# Nanobody substitutions against a Streptomyces DNA topoisomerase

The target is DNA topoisomerase (ATP-hydrolyzing) from an unclassified Streptomyces.

Target sequence, possibly a single domain: MSLTDKRPERPVRYHHTDGLRAYVAHLNPYPPSLVHSPAIAFESENEDQTIFAQVAMQWNTWPPGELRSFANSTRTHEGGAHEQGFRTALTDLVNDYARRQRHLSADDEDITAEAAHEGLTAVVSVKLARPVFEGSTRTRLSNPEADAYVQKVVRQHLTDWLDHHPHDAAAIIRHILNSSTGRGME

Starting nanobody, numbered sequentially rather than by an antibody scheme: QVQLVESGGGLVQTGGSLRLSCAASGRTFSNSTMGWFRQAPGKEREFVSSIFWGARPTFYANSVKGRFTISRDNAKNTVYLQMNSLKAEDTAVYYCAAAPEPTPFLSEPHGYDYWGQGTQVTVSS

This is the structural model for those sequences.
């Protein structure tokens, strides 16, 4: 099901990742502090076409980054399932990549979620046929399928990106590891 | 009171050029996303072009890419659409739109809070 025709607000797909990349760059306006450029961006729709996910992200050395999320083009100020899926997948994937590329040895501790997100500016957008929000507002998305699907999309596309951009991937991992040692953002 | 006023529409022959202007008043939109949409009779309003914060980056619908150029003049609080190599299918009412806060949803009408009244562009052979 590609977003049903009984929905008057069906998403129209123009320039999806370009808009997200521009938005991330807007939130992160300090070019000398960028760990990599351009921003990473990808999108995917599930097989039965009930959920569409778009993600963009970029690390900087300063200032602290920001994660923003959207459901059906509306800002989810309190986050929810799609943000949780992103955070979980990112942390796992950064650890897997760092160990696979031998930036971490067997005796090193895992990279924490906090370290993996240090200086990360990111946007997570999902479009769902039937979004469920907590409370009477559209401020926190509760659909469990958004968690699962965002994890799948992030694991697939970010792993592929890191493998095809080893110079930038190494810079990202080094930034994360330097942040976790507390040596600062000099 | 925020207002967007389009101008510069008219009748032009195929292959010709027009420049549309959208003057904003009531607030400054220098850090806003501004966009152009169009609607032909009996059709849905469709995305034409947008310009994200400041003067860059710019975005275009595939049907106008290479022919249309969006730009802005922050001193005049005005956005422009230069339309070259016009075709009959470009005939429509053209609307200016503004999102006071930046939005990643540049091609979606729901991403814009303010709309102009529109200016007619007619391309004849």
């Amino acid at each position: 099901m590609s977003l049903t025709d009984k929905r008057p607000e069906r998403p129209v797909r123009y320039h999806h990742t370009d808009g997200l990349r521009a938005y991330v760059a807007h939130l992160n306006p300090y070019p000398p502090s960028l760990v990599h450029s351009p921003a990473i961006a990808f999108e995917s729709e599930n097989e039965d076409q009930t959920i569409f996910a778009q993600v963009a992200m970029q690390w900087n050395t300063w200032p602290p980054g920001e994660l923003r999320s959207f459901a059906n083009s509306t800002r989810t100020h309190e986050g929810g399932a799609h943000e949780q899926g992103f955070r979980t997948a990112l942390t796992d994937l950064v650890n897997d990549y760092a160990r696979r590329q031998r930036h971490l040895s067997a005796d090193d501790e895992d990279i924490t979620a906090e370290a993996a997100h240090e200086g990360l500016t990111a946007v997570v957008s999902v479009k769902l046929a039937r979004p469920v929000f907590e409370g009477s507002t559209r401020t926190r998305l509760s659909n469990p399928e958004a968690d699962a699907y965002v994890q799948k999309v992030v694991r697939q596309h970010l792993t592929d990106w890191l493998d095809h951009h080893p110079h930038d991937a190494a810079a990202i991992i080094r930034h994360i590891l330097n942040s976790s040692t507390g040596r600062g953002m000099e | 009171q925020v207002q967007l006023v389009e101008s510069g529409g008219g009748l032009v022959q195929t292959g010709g050029s027009l420049r549309l202007s959208c003057a904003a008043s009531g607030r400054t939109f220098s850090n806003s996303t501004m966009g152009w949409f169009r609607q032909a009779p009996g059709k849905e309003r469709e995305f034409v072009s947008s310009i994200f914060w400041g003067a860059r980056p710019t975005f275009y619908a595939n049907s106008v890419k290479g022919r249309f150029t969006i730009s802005r003049d922050n001193a005049k609080n005005t956005v422009y659409l230069q339309m070259n190599s016009l075709k009959a299918e470009d005939t429509a009412v053209y609307y200016c739109a503004a999102a006071p806060e930046p939005t990643p949803f540049l091609s979606e009408p729901h991403g814009y809070d303010y709309w102009g009244q529109g200016t007619q562009v007619t391309v004849s052979s």

All structures and binding effects described here are computed, not measured.

## 1. F52V and F59N

Together, F52V and F59N push predicted binding downward. In the starting binder's CDR2, Phe52 rests against target Ala22, Tyr23 and His26, while Phe59 covers target Asp18, Gly19 and Ala22. The variant cannot be placed reliably, plausibly because smaller side chains leave this helical face uncovered. The starting design is retained.

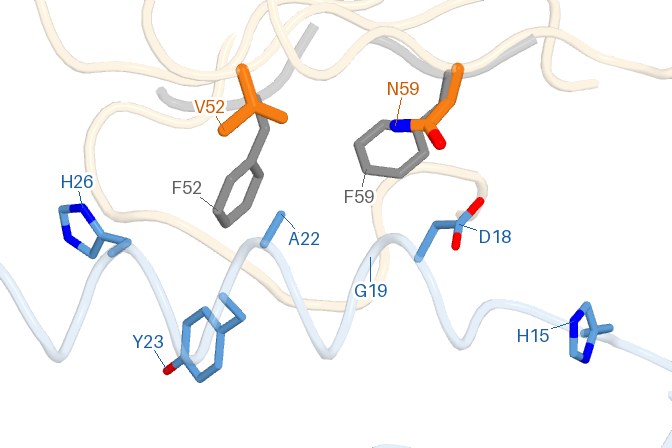
F52V and F59N near target Asp18, Gly19, Ala22, Tyr23 and His26, with old side chains gray, new ones orange and target residues blue. Only one of the repeated predictions is pictured each time, with dashes for its possible hydrogen bonds; the text counts only contacts that most of the models share.

## 2. A99G and E108D

With A99G and E108D in CDR3, the binder is predicted to outbind the starting design. Asp108 preserves the glutamate's hydrogen bond to target Ser73 and salt bridge to Lys127, and adds contact with Tyr14. Position 99 has no persistent target contact before or after. As the pose shifts, binder Trp53 gains target Tyr23 and a backbone hydrogen bond to His26, binder Glu101 reaches target Arg75, and binder Phe59 leaves target Asp18. The shorter acid or the more flexible glycine may reseat the loop. Both are carried forward.

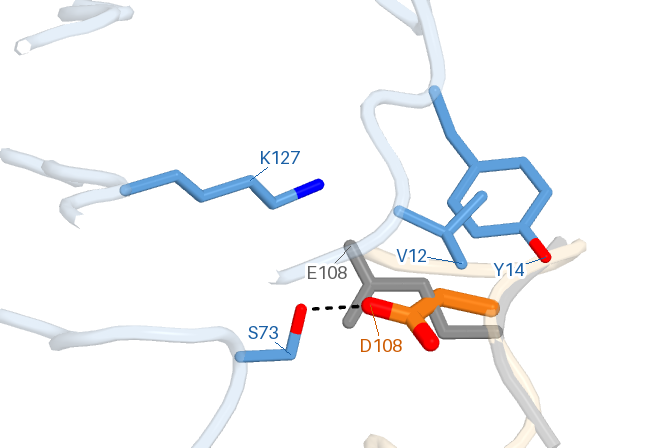
E108D beside target Tyr14, Ser73 and Lys127.

## 3. W53G and D108E

With W53G and D108E, the modelled grip neither tightens nor loosens. Glycine in CDR2 gives up Trp53's contacts with target Tyr23, His26 and Leu27, while Glu108 keeps the polar links to target Ser73 and Lys127 but loses Tyr14. The pose shifts, separating binder Glu101 from target Arg75 and His77. New contacts from binder Phe59, Pro102 and Leu106 to the target helix may compensate. Neither substitution is kept.

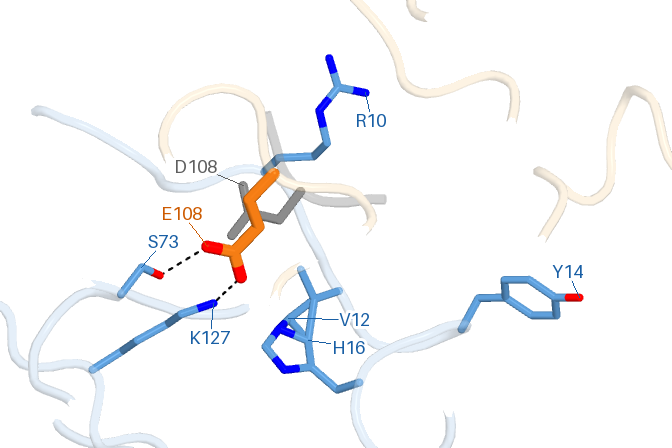
D108E beside target Tyr14, Ser73 and Lys127.

## 4. F52L and S107D

The predicted effect of F52L with S107D is negative. Leu52 retains target Ala22 but loses Tyr23 and His26. In CDR3, Asp107 trades serine's hydrogen bond to target His16 for contact with Tyr14, and the pose shifts. Branched leucine may fit the helix less well, though the pair does not isolate this. The best design so far stands.

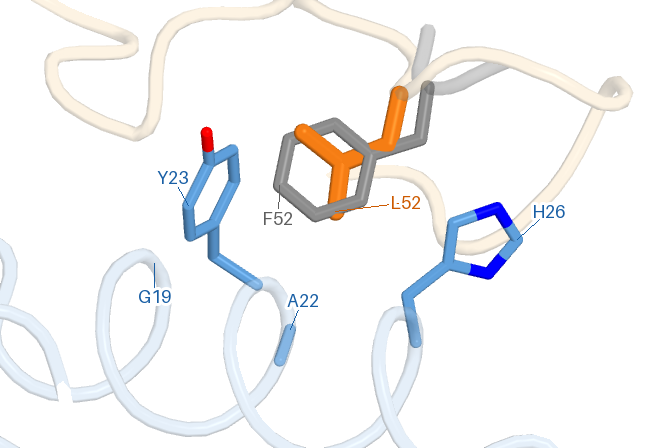
F52L near target Ala22, Tyr23 and His26.

## 5. F105T

F105T pushes predicted binding sharply downward. The CDR3 residue Phe105 lies against target Phe70, Ser73 and Ser125, and with threonine no dependable binding orientation emerges. A small polar side chain probably cannot replace the ring's broad nonpolar surface over these strand and loop residues. Phe105 stays.

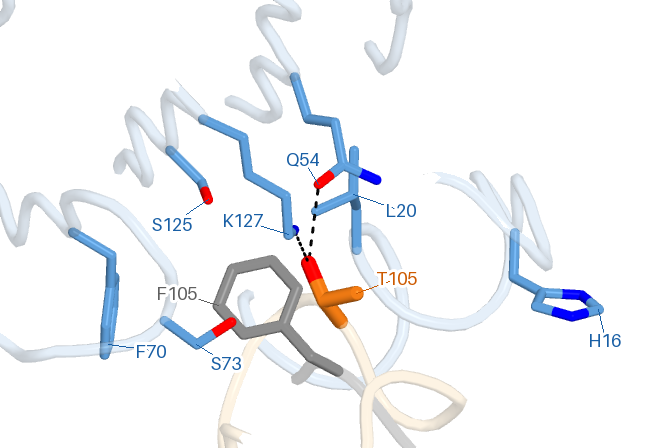
F105T near target Phe70, Ser73 and Ser125.

## 6. P104L and F105L

With P104L and F105L, the binder is expected to fall far short of the best design so far. Binder Pro104 normally nestles against target Leu20, Tyr23 and Phe70, next to Phe105. The double leucine variant has no reliable placement, suggesting that hydrophobicity alone cannot replace a rigid proline and a flat aromatic ring. Both substitutions are dropped.

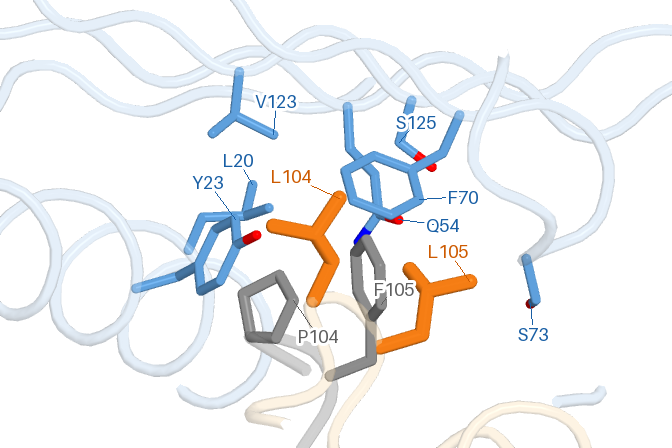
P104L and F105L near target Leu20, Tyr23, Phe70, Ser73 and Ser125.

## 7. R56Y

The modelled grip of the R56Y variant is essentially unchanged. Arginine and tyrosine at this CDR2 position both only graze target His26, so exchanging a charge for a ring seems to matter little here. Arg56 stays.

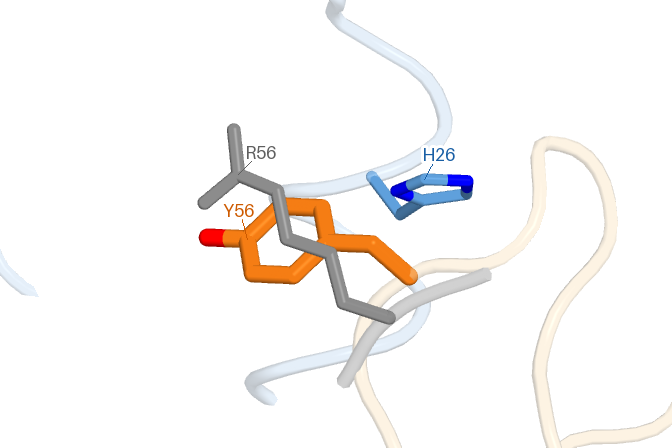
R56Y beside target His26.

## 8. P102R and L106I

The predicted effect of P102R with L106I is strongly negative. In CDR3, Pro102 leans on target Tyr23, while Leu106 only brushes target His16 and Gly19. The variant's position on the target is uncertain. A long, charged arginine or a β-branched isoleucine could disturb the loop, and neither is kept.

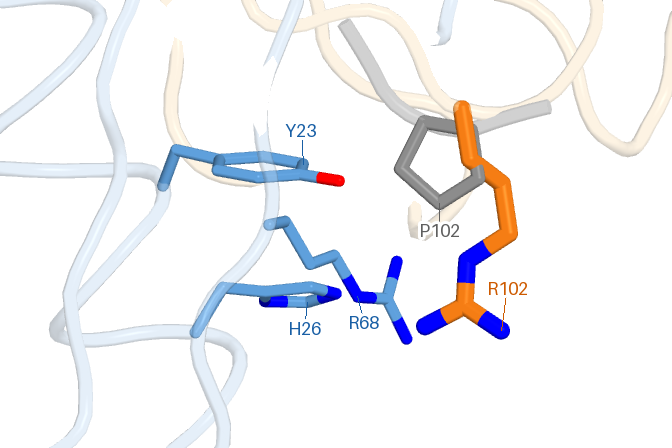
P102R near target Tyr23, His26 and Arg68.

## 9. F52Y and D108Q

F52Y and D108Q together drive predicted binding far downward, and no reliable complex emerges. Tyrosine adds a hydroxyl where binder Phe52 meets target Ala22, Tyr23 and His26. Neutral glutamine cannot reproduce Asp108's salt bridge to target Lys127. Either change could be responsible, and both are discarded.

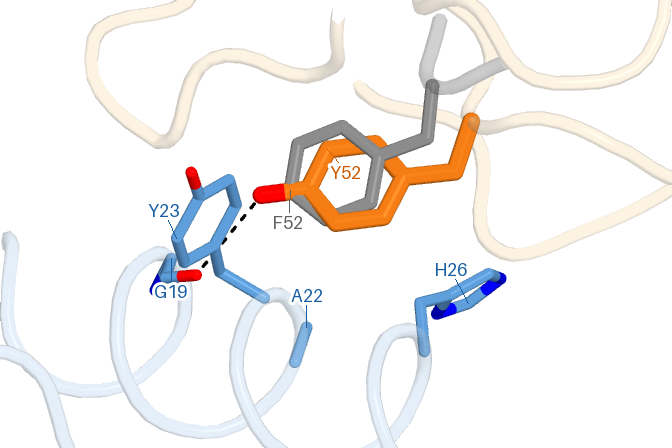
F52Y near target Ala22, Tyr23 and His26.

## 10. F52M and D113L

Carrying F52M and D113L, the binder is predicted to outbind the best design so far. Met52 holds target Ala22 and Tyr23 and exchanges His26 for Gly19. In CDR3, Leu113 loses the aspartate's marginal contact with target Lys6. Binder Trp53 also loses its backbone hydrogen bond to target His26, and binder Pro102 leaves target Tyr23. Flexible, unbranched methionine may follow the helix more closely, but the contacts do not clearly explain the gain. Both substitutions are carried forward.

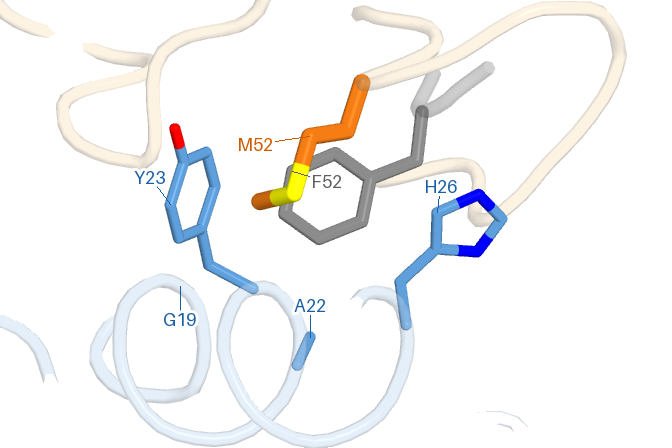
F52M near target Gly19, Ala22, Tyr23 and His26.

## 11. L106Y

The modelled grip of the L106Y variant tightens. Leu106 only skims target His16, whereas Tyr106 lies across His16, Asp18 and Gly19 and hydrogen-bonds to Asp18. Binder Pro57 and Phe59 also gain contacts with target Ala22 and Gly19, respectively. The ring probably exploits the space left by the target's glycine while bringing a hydroxyl within reach of the acid. L106Y joins the best design so far.

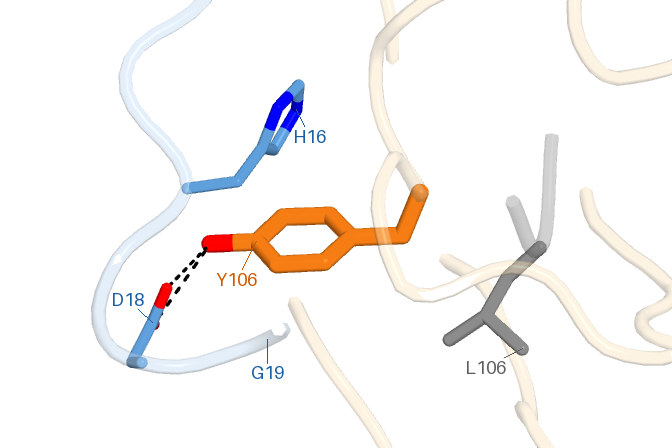
L106Y beside target His16, Asp18 and Gly19.

## 12. T103S and S107D

The predicted effect of T103S with S107D is neutral. CDR3 position 103 stays peripheral, with serine grazing target Phe70 as well as Tyr23. Asp107 again exchanges hydrogen bonding to target His16 for contact with Tyr14. Its apparent tolerance here suggests that F52L drove the loss in variant 4, although the backgrounds differ. Neither substitution is kept.

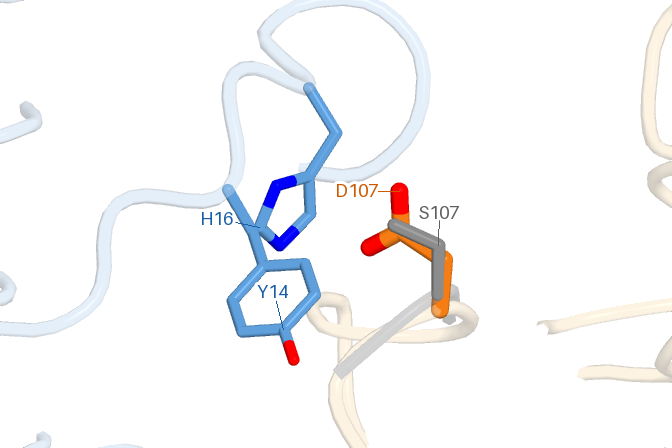
S107D near target Tyr14 and His16.

## 13. A55L and T103S

A55L and T103S leave predicted binding about where it was. Neither alanine nor leucine at CDR2 position 55 engages the target consistently, and Ser103 again only brushes target Tyr23 and Phe70. Both sites seem too peripheral for these changes to register, and the best design so far stands.

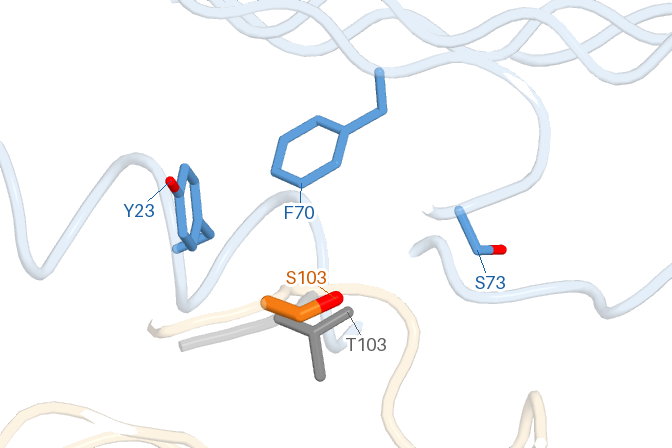
T103S near target Tyr23, Phe70 and Ser73.

## 14. P104D and Y106H

With P104D and Y106H, the binder is expected to perform far below the best design so far, and its placement is unreliable. Aspartate would bring a charge to Pro104's nonpolar site among target Leu20, Tyr23 and Phe70. Histidine, shorter than Tyr106, may miss target Asp18. Their contributions cannot be separated, and both are dropped.

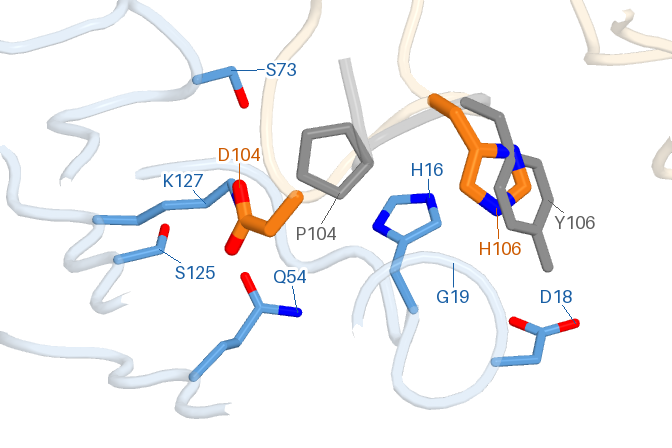
P104D and Y106H, laid onto the earlier design's pose, near target His16, Asp18, Gly19 and Gln54.

## 15. P57Y and P109E

With P57Y and P109E, the modelled grip loosens. Tyr57 in CDR2 keeps proline's contact with target Ala22, but Glu109 in CDR3 loses proline's contact with target Tyr14. Binder Met52 also leaves target Gly19 and Tyr23, while binder Asp108 settles against target Ser73. Removing these prolines may relax loop shapes that suit the target. Both prolines stay.

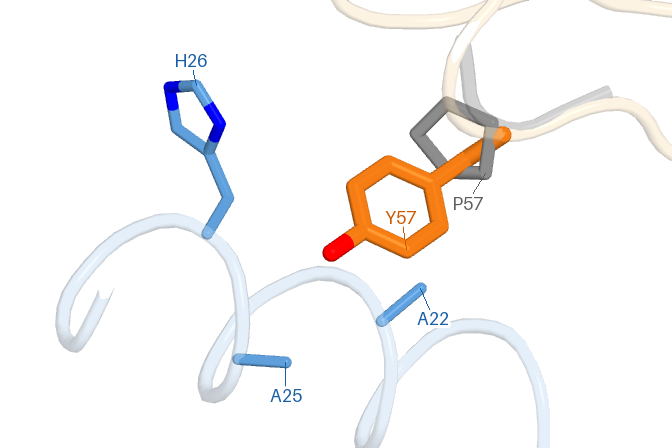
P57Y near target Ala22, Ala25 and His26.

## 16. P57Y and T103S

The predicted effect of P57Y with T103S is negative. Tyr57 reaches target His26 as well as Ala22, and Ser103 lightly touches target Tyr23, Phe70 and Ser73, but binder Met52 again loses target Gly19 and Tyr23. Because T103S appeared in neutral variants, P57Y is the likelier cause, perhaps by lifting Met52 away from the helix. Neither is kept.

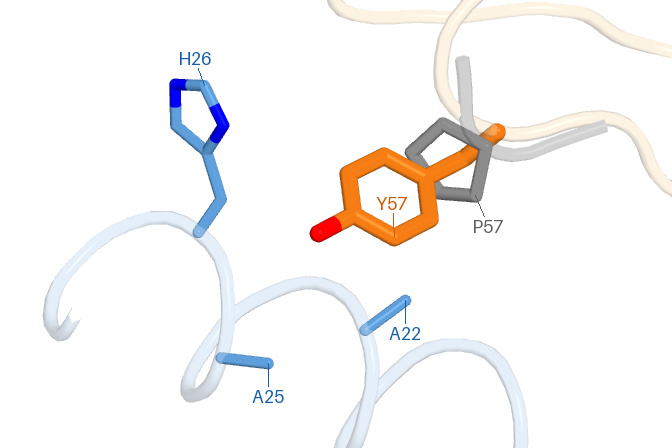
P57Y near target Ala22, Ala25 and His26.

## 17. F105Y and Y106N

F105Y and Y106N push predicted binding steeply downward. Tyr105 retains target Phe70, Ser73 and Ser125, gaining contact with Lys127 and a hydrogen bond to Ser125, but loses Phe105's contacts with His16, Leu20 and Gln54. Asn106 merely grazes target Gly19, surrendering His16 and the hydrogen bond to Asp18. The pose shifts, and binder Met52 leaves target Gly19. The new polar contact apparently cannot repay the lost packing, and both substitutions are dropped.

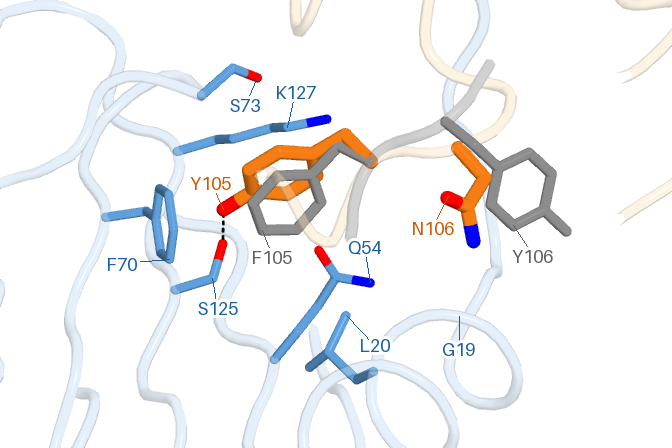
F105Y and Y106N near target Gly19, Leu20, Gln54, Phe70, Ser125 and Lys127.

## Final design and target preferences

The best design overall is variant 11, carrying F52M, A99G, L106Y, E108D and D113L. Its interface is modelled with confidence, and it is predicted to bind far better than the starting design.

Final sequence: QVQLVESGGGLVQTGGSLRLSCAASGRTFSNSTMGWFRQAPGKEREFVSSIMWGARPTFYANSVKGRFTISRDNAKNTVYLQMNSLKAEDTAVYYCAAGPEPTPFYSDPHGYLYWGQGTQVTVSS

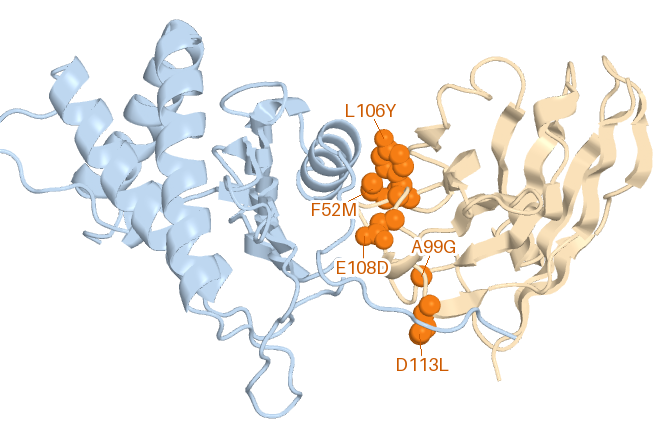
The final complex, with the target pale blue, the binder pale orange and side chains that differ from the start as orange spheres.

The predictions favor a CDR3 with compact, nonpolar Pro104 against target Leu20, Tyr23 and Phe70, aromatic Phe105 between the helix and strands, and Tyr106 covering target Gly19 while hydrogen-bonding to Asp18. Around this core, binder Glu101 pairs with target Arg75, binder Asp108 hydrogen-bonds to target Ser73, and binder Pro109 meets target Tyr14.

In CDR2, they favor nonpolar cover of the target helix from Met52, Pro57 and Phe59, although methionine's benefit is never separated from D113L. Binder positions 53, 55, 56, 103 and 107 appear more tolerant of the substitutions tried.

The predictions disfavor threonine at binder position 105 and probably tyrosine at 57. On the weaker evidence of paired substitutions, they also argue against valine, leucine or tyrosine at 52, replacing Pro102, Pro104 or Phe105, shortening Tyr106, and removing the acid at 108.